The binder covered a mostly helical surface of an ABM domain-containing protein from Methanomicrobiales, where aromatic and aliphatic side chains lay among polar and charged ones. The binder, a 91-residue minibinder, met this surface with its second and third helices. No binding measurements entered this account; every structure and every effect was predicted.

Target sequence: MPGIPDTPPRTRSPWPGRCSLEILVMPTIAPLAHIVTLTIRVRPAFIDRMRVIAHELLVSSRKEDGCIIYLTAESTETGGLFLITSVWRDQQAYETHRYSPYVRAFESQIAPEVLHGAASSKTWRNLG

Starting binder sequence: NNLTDEEAKKILIGIIKKLIPGAQEVARTSKDAQARKNGRQYIEVLNKMIRMLEAVEPGTDDASWALASAEKLIESTAEWLKAQEAARKAQ

Backbone model:
């Protein structure tokens, strides 16, 4: 794993040379990308606060070197429902993020008393 | 003998202020670059929690939320500082 190049080689060739070991090793490089979704629904009284803290979380998360994508969305159909979709260079990058103090501060503010139901976190395999 | 929101706020702010020096020490002295970065971030989030506690109106849902949030942040910060001390002694 440490010898796997993290970024540059996968898009370095123009076609037609589609035969490259990069294509054959895409599954090993692809699984390094760590994809997480977090679904949070808050009680109506806390929607405005959630918008603020979710935005702050997004801003801080996007500054992390290991963060490839960080998107935060609010449902247009269900009041108070938020979706956070993030993509990390690898699992270690996500673990560093997950235990960062600003993430801990965010978690402290979405305690069960604020939530409308349970928050849900899921991880996904990158299929490209 | 229940505490008022103002009494609870004062106590929690006091505790947060006592945690900041430990985070400052980790930020300045840890041999682990990520731990130093986390120490600086803890200082930022702890000071922000103080400002939130100072701003909320007593007797409101926002005050109850800020107090509960502060208690959880204190707990997680103390756990982190304890882990940093254990890591320092093991190295």
């Amino acid at each position: 794993m440490p010898g796997i190049p993290d970024t540059p080689p996968r898009t370095r060739s123009p076609w037609p040379g589609r035969c490259s070991l990069e294509i054959l090793v895409m599954p090993t490089i692809a699984p390094l990308a760590h994809i997480v979704t977090l679904t949070i629904r808050v009680r109506p009284a806390f929607i405005d606060r959630m918008r603020v803290i979710a935005h702050e979380l997004l801003v801080s998360s996007r500054k992390e070197d290991g963060c490839i994508i960080y998107l935060t969305a609010e449902s247009t159909e269900t009041g108070g429902l938020f979706l956070i979709t993030s993509v990390w260079r690898d699992q270690q990058a996500y673990e560093t993020h997950r235990y960062s103090p600003y993430v801990r501060a965010f978690e402290s503010q979405i305690a069960p008393e604020v939530l409308h139901g349970a928050a849900s976190s899921k991880t996904w395999r990158n299929l490209g | 003998n229940n505490l008022t929101d103002e009494e609870a706020k004062k106590i929690l702010i006091g505790i947060i202020k006592k945690l900041i020096p430990g985070a400052q020490e980790v930020a300045r002295t840890s041999k682990d670059a990520q731990a130093r970065k986390n120490g600086r971030q803890y200082i930022e989030v702890l000071n922000k929690m103080i400002r939130m506690l100072e701003a909320v109106e007593p007797g409101t849902d926002d005050a109850s939320w800020a107090l509960a949030s502060a208690e959880k942040l204190i707990e997680s910060t103390a756990e982190w500082l304890k882990a940093q001390e254990a890591a320092r002694k093991a190295q």

Each design carried one mutation in the binder, made on the running best and compared with it. The starting binder was the first running best.

In our computational screen, W65->Y was predicted to weaken binding. The tryptophan, on helix 3, lay against the target's F46, R49, Q109 and V114 and hydrogen-bonded to the backbone of Q109. Tyrosine kept all of this and added another hydrogen bond to Q109. The larger indole ring probably filled this partly hydrophobic site better, an advantage the extra bond did not offset.

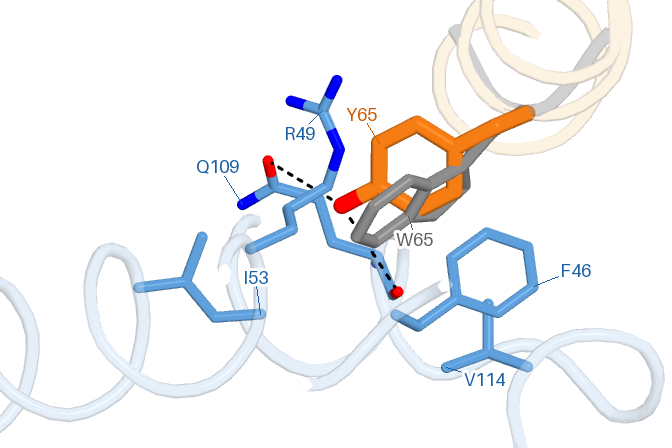
W65->Y beside target F46, R49, I53, Q109 and V114, with the old side chain in gray, the new one in orange and the target's residues in blue. The close-ups each come from a single predicted structure, whose polar contacts are dashed; the text goes by what most predictions agree on, which may be fewer bonds.

Logged S69->Y. Predicted affinity for the target: much worsened. This helix 3 serine had hydrogen-bonded to the backbone of target S108 and rested against Q109. With tyrosine, the complex could not be modelled reliably, so its contacts were unknown. A serine that close to the target's backbone plausibly left no room for a ring.

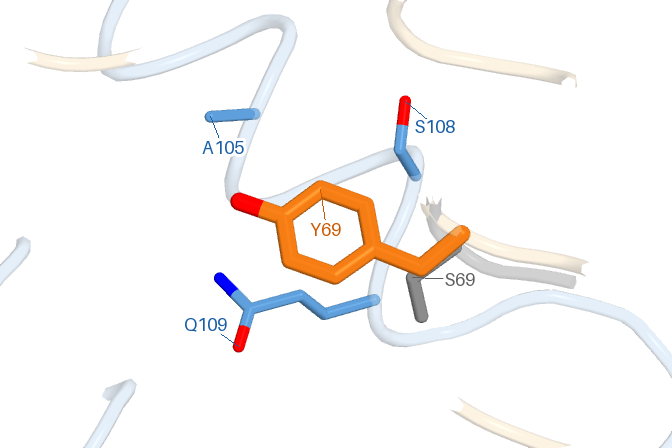
S69->Y with target A105, S108 and Q109.

V45->L yielded a binder predicted to grip the target far less firmly than the running best. Valine, on helix 2, sat against target P101, Y102 and A105, and leucine reached the same residues. The contacts alone did not explain the loss, though a snug site might not have accommodated the longer side chain.

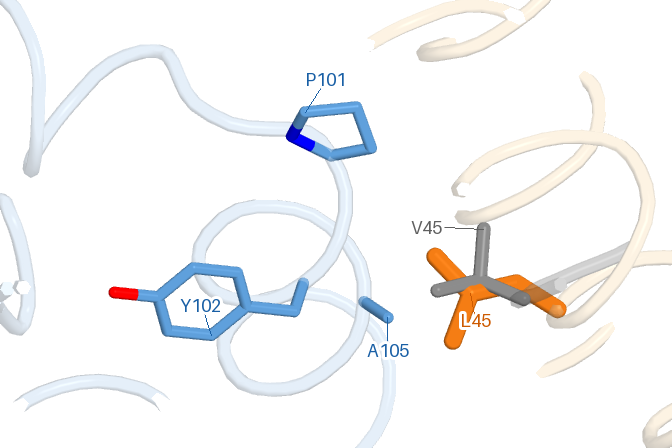
V45->L with target P101, Y102 and A105.

In the screen, Q41->R was predicted to weaken binding sharply. Glutamine, also on helix 2, had lain against the rings of target P101 and Y102. The arginine design gave no trustworthy binding arrangement, leaving it uncertain whether length or charge was responsible.

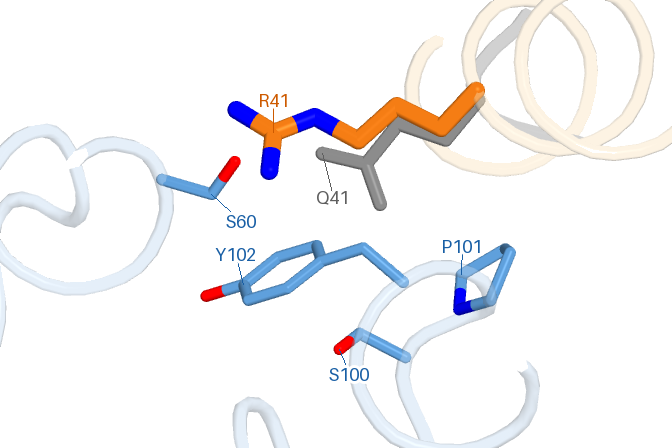
Q41->R with target S60, S100, P101 and Y102.

Logged Y42->H. Expected affinity for the target: worsened. Both side chains touched target P101 from helix 2. Proline stacks well against aromatic faces, and the smaller, more polar histidine ring probably offered it a poorer surface.

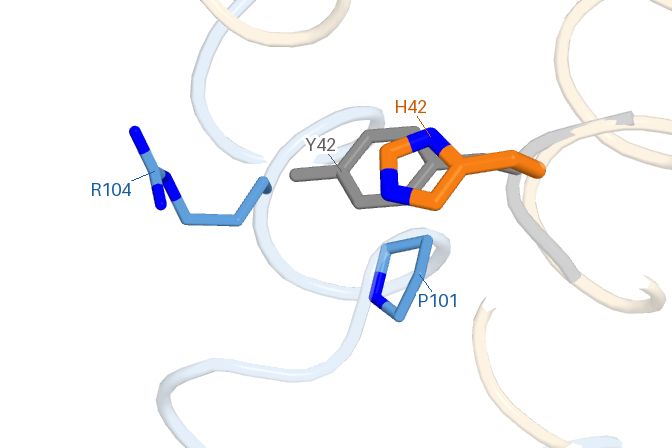
Y42->H with target P101 and R104.

N38->S gave a binder expected to hold the target less firmly than the running best. Asparagine, a helical turn before position 42, also met target P101. Serine kept that contact but, being shorter, may have covered less of the proline.

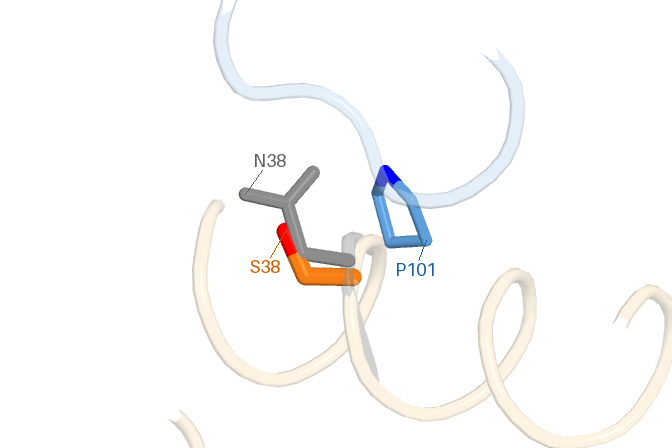
N38->S with target P101.

Our screen predicted that K72->R would strengthen binding. The helix 3 lysine had rested against target S108 and A111. Arginine did so too, while adding a hydrogen bond to the backbone of S108 and a salt bridge with E113. Since the charge was unchanged, the gain likely came from the guanidinium group, which reaches farther and can donate hydrogen bonds in several directions. This design became the running best.

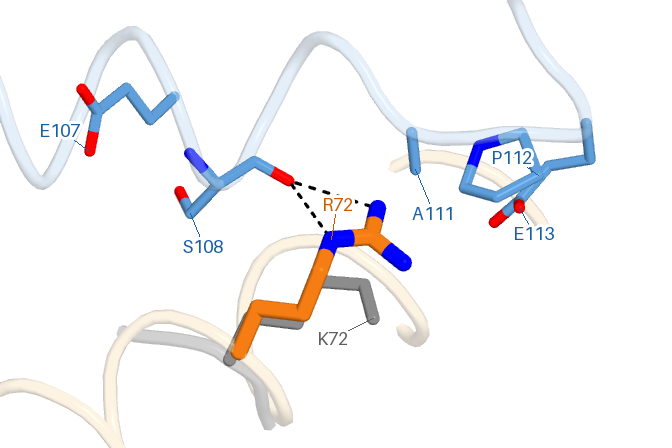
K72->R with target E107, S108, A111, P112 and E113.

Logged Y42->W. Predicted affinity for the target: improved. Tyrosine had contacted only target P101, whereas tryptophan extended to R104 as well. Together with the histidine result, this suggested that the site rewarded a broad aromatic face, able to lie against both proline and arginine. The mutation was carried forward with R72 in the new running best.

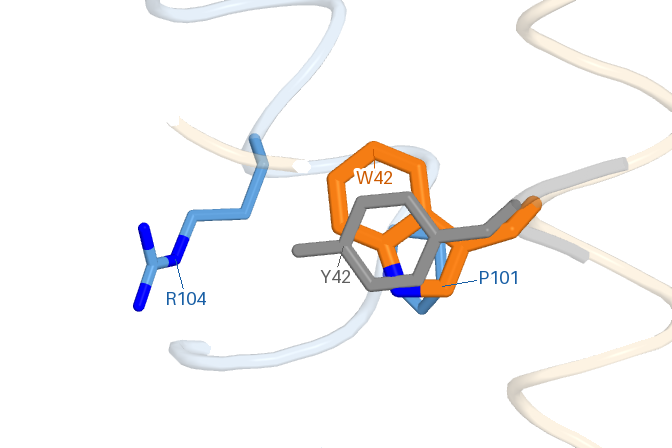
Y42->W with target P101 and R104.

L73->V produced a binder modelled as gripping the target less firmly than the running best. Leucine had reached from helix 3 to target A105, but valine only grazed A105 and S108. An alanine projects very little, so the binder probably had to supply the length needed for hydrophobic contact.

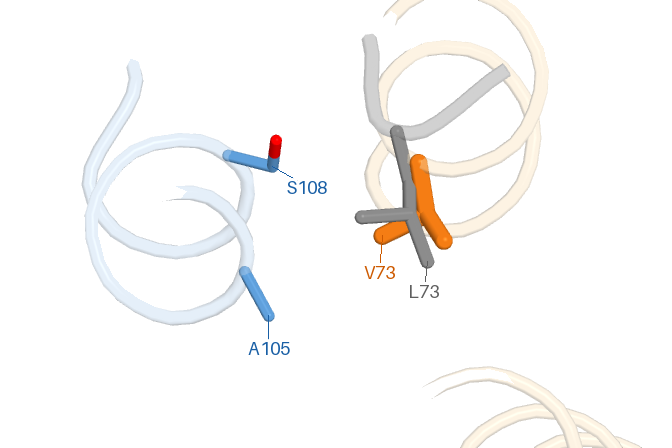
L73->V with target A105 and S108.

In our computational screen, Q41->R, now on the binder carrying W42 and R72, was predicted to weaken binding greatly. This time arginine could be placed, against target P101 and Y102 just as glutamine had been. The contacts showed no cause, but a long, charged side chain may have fitted poorly beside these uncharged rings.

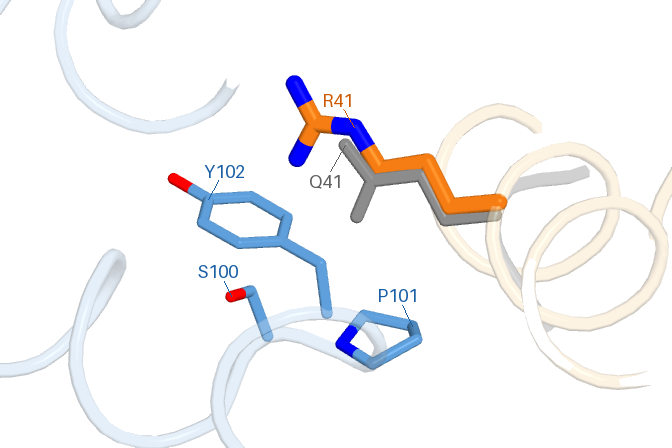
Q41->R with target S100, P101 and Y102.

Logged D61->L. Computed affinity for the target: maintained. The aspartate, on helix 3, had no consistent partner on the target, while leucine reached F46. That hydrophobic contact was perhaps too peripheral to matter, and the running best kept D61.

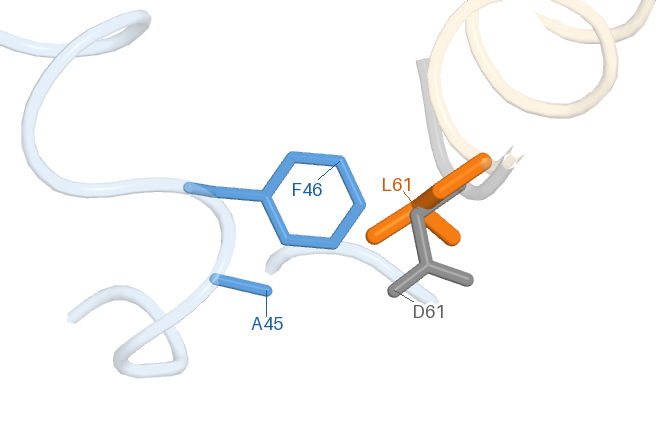
D61->L with target A45 and F46.

E79->D yielded a binder predicted to grip the target about as firmly as the running best. Glutamate, farther along helix 3, only brushed target R104, and the shorter aspartate made no lasting contact. Despite the opposite charges, the pairing apparently contributed little. E79 was retained.

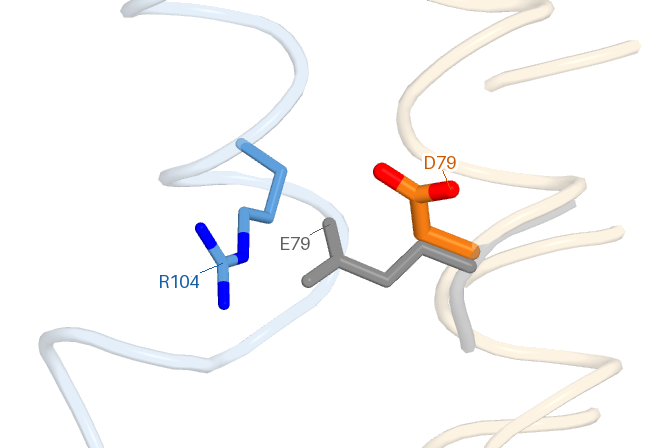
E79->D with target R104.

In the screen, Q41->Y was predicted to weaken binding severely. Tyrosine met target P101 and Y102, as glutamine had. Because tyrosine is neutral, charge could not account for every loss at this position, and limited room seemed a likelier common cause.

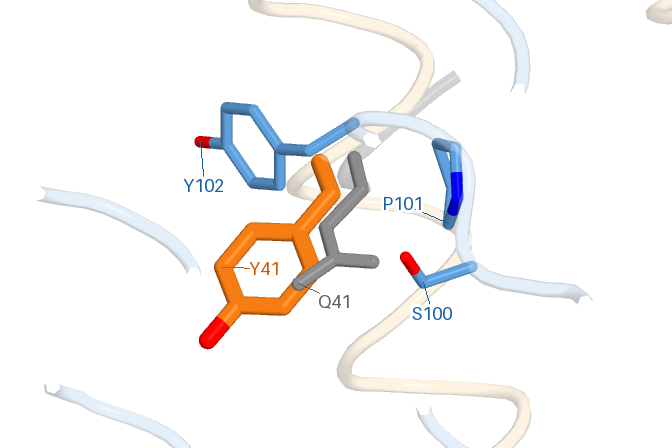
Q41->Y with target S100, P101 and Y102.

Logged Q41->K. Predicted affinity for the target: much worsened. Lysine stayed against target P101 but lost the contact glutamine had made with Y102. Like arginine, it may have been too long to settle there, with its charge a possible further cost.

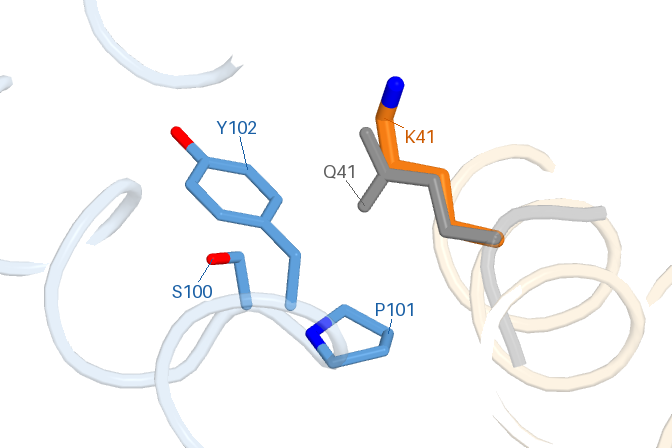
Q41->K with target S100, P101 and Y102.

Q41->L gave a binder expected to hold the target about as firmly as the running best. Leucine preserved the contacts with target P101 and Y102. Set beside arginine, lysine and tyrosine, this suggested that the position needed a neutral side chain of moderate size, with the amide itself dispensable. The running best kept Q41.

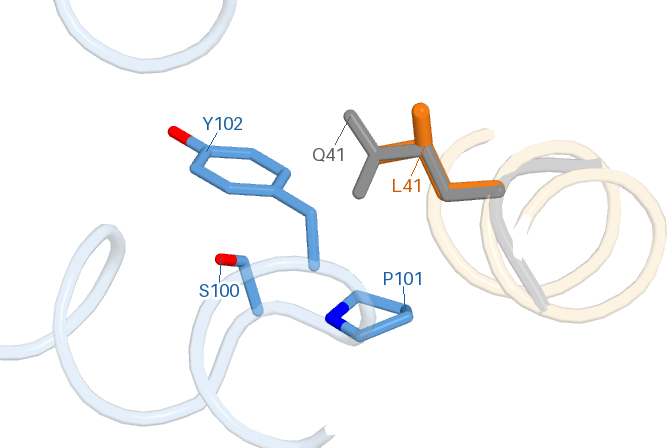
Q41->L with target S100, P101 and Y102.

Our screen predicted that V45->Y would weaken binding greatly. Tyrosine retained valine's contacts with target Y102 and A105 but lost P101. Elsewhere, the binder's Q41 came away from Y102, and its R72 lost the salt bridge with target E113 while gaining a hydrogen bond to the backbone of E107. Changes on both helices suggested that the bulky ring had shifted the binder, consistent with the crowding suspected for leucine.

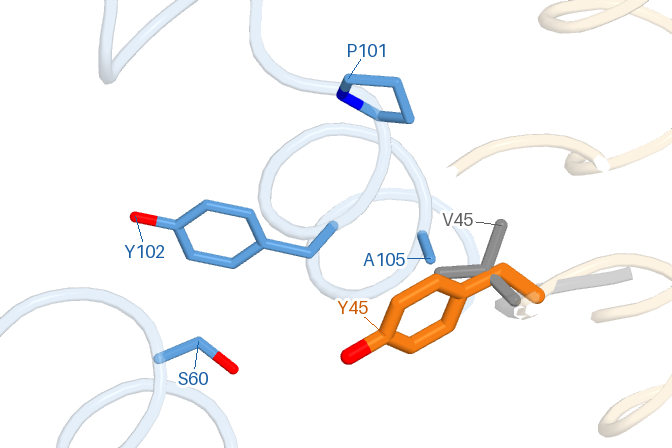
V45->Y with target S60, P101, Y102 and A105.

Logged K48->Y. Expected affinity for the target: maintained. The helix 2 lysine had formed a salt bridge with target E56, and tyrosine lay against that glutamate instead. Either the ring made up for the lost charge pair, or the pair had been worth little, as is common for salt bridges exposed to water. K48 stayed.

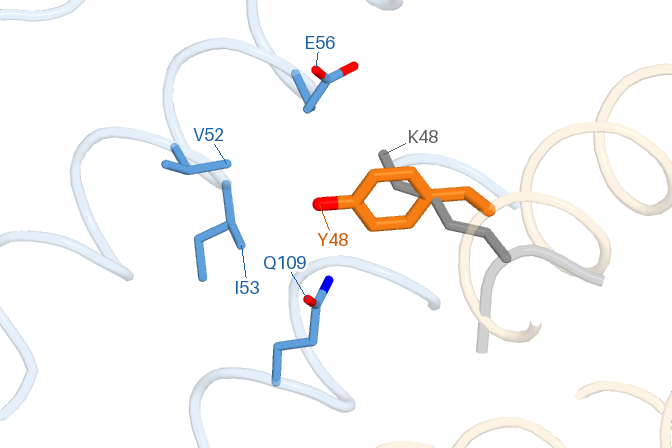
K48->Y with target V52, I53, E56 and Q109.

The best design overall combined K72->R and Y42->W. It was predicted to bind far better than the starting binder, and its interface was modelled with confidence.

Final binder sequence: NNLTDEEAKKILIGIIKKLIPGAQEVARTSKDAQARKNGRQWIEVLNKMIRMLEAVEPGTDDASWALASAERLIESTAEWLKAQEAARKAQ

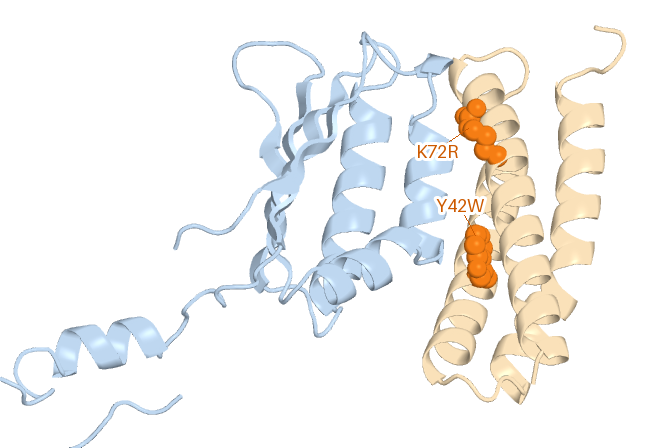
The whole final complex, with the target in pale blue, the binder in pale orange and the side chains that differed from the start as orange spheres.

The predictions favored a binder that fitted closely around the target's P101, Y102 and A105. On helix 2, this meant a broad tryptophan at 42 spanning target P101 and R104, a compact valine at 45, a medium-sized neutral residue such as glutamine or leucine at 41, and asparagine over serine at 38. On helix 3, they favored tryptophan at 65 against target F46, R49, I53, Q109 and V114, a small serine at 69 beside Q109, arginine at 72 to engage the S108 backbone and E113, and leucine at 73 to reach A105.

Binder positions 48, 61 and 79 tolerated the substitutions tried, while the salt bridge from binder D62 to target R49 went untested. The largest predicted losses came from added length or bulk at 41, 45 and 69, and plainer ones from smaller side chains at 38, 42, 65 and 73, making both kinds of mutation ones to avoid.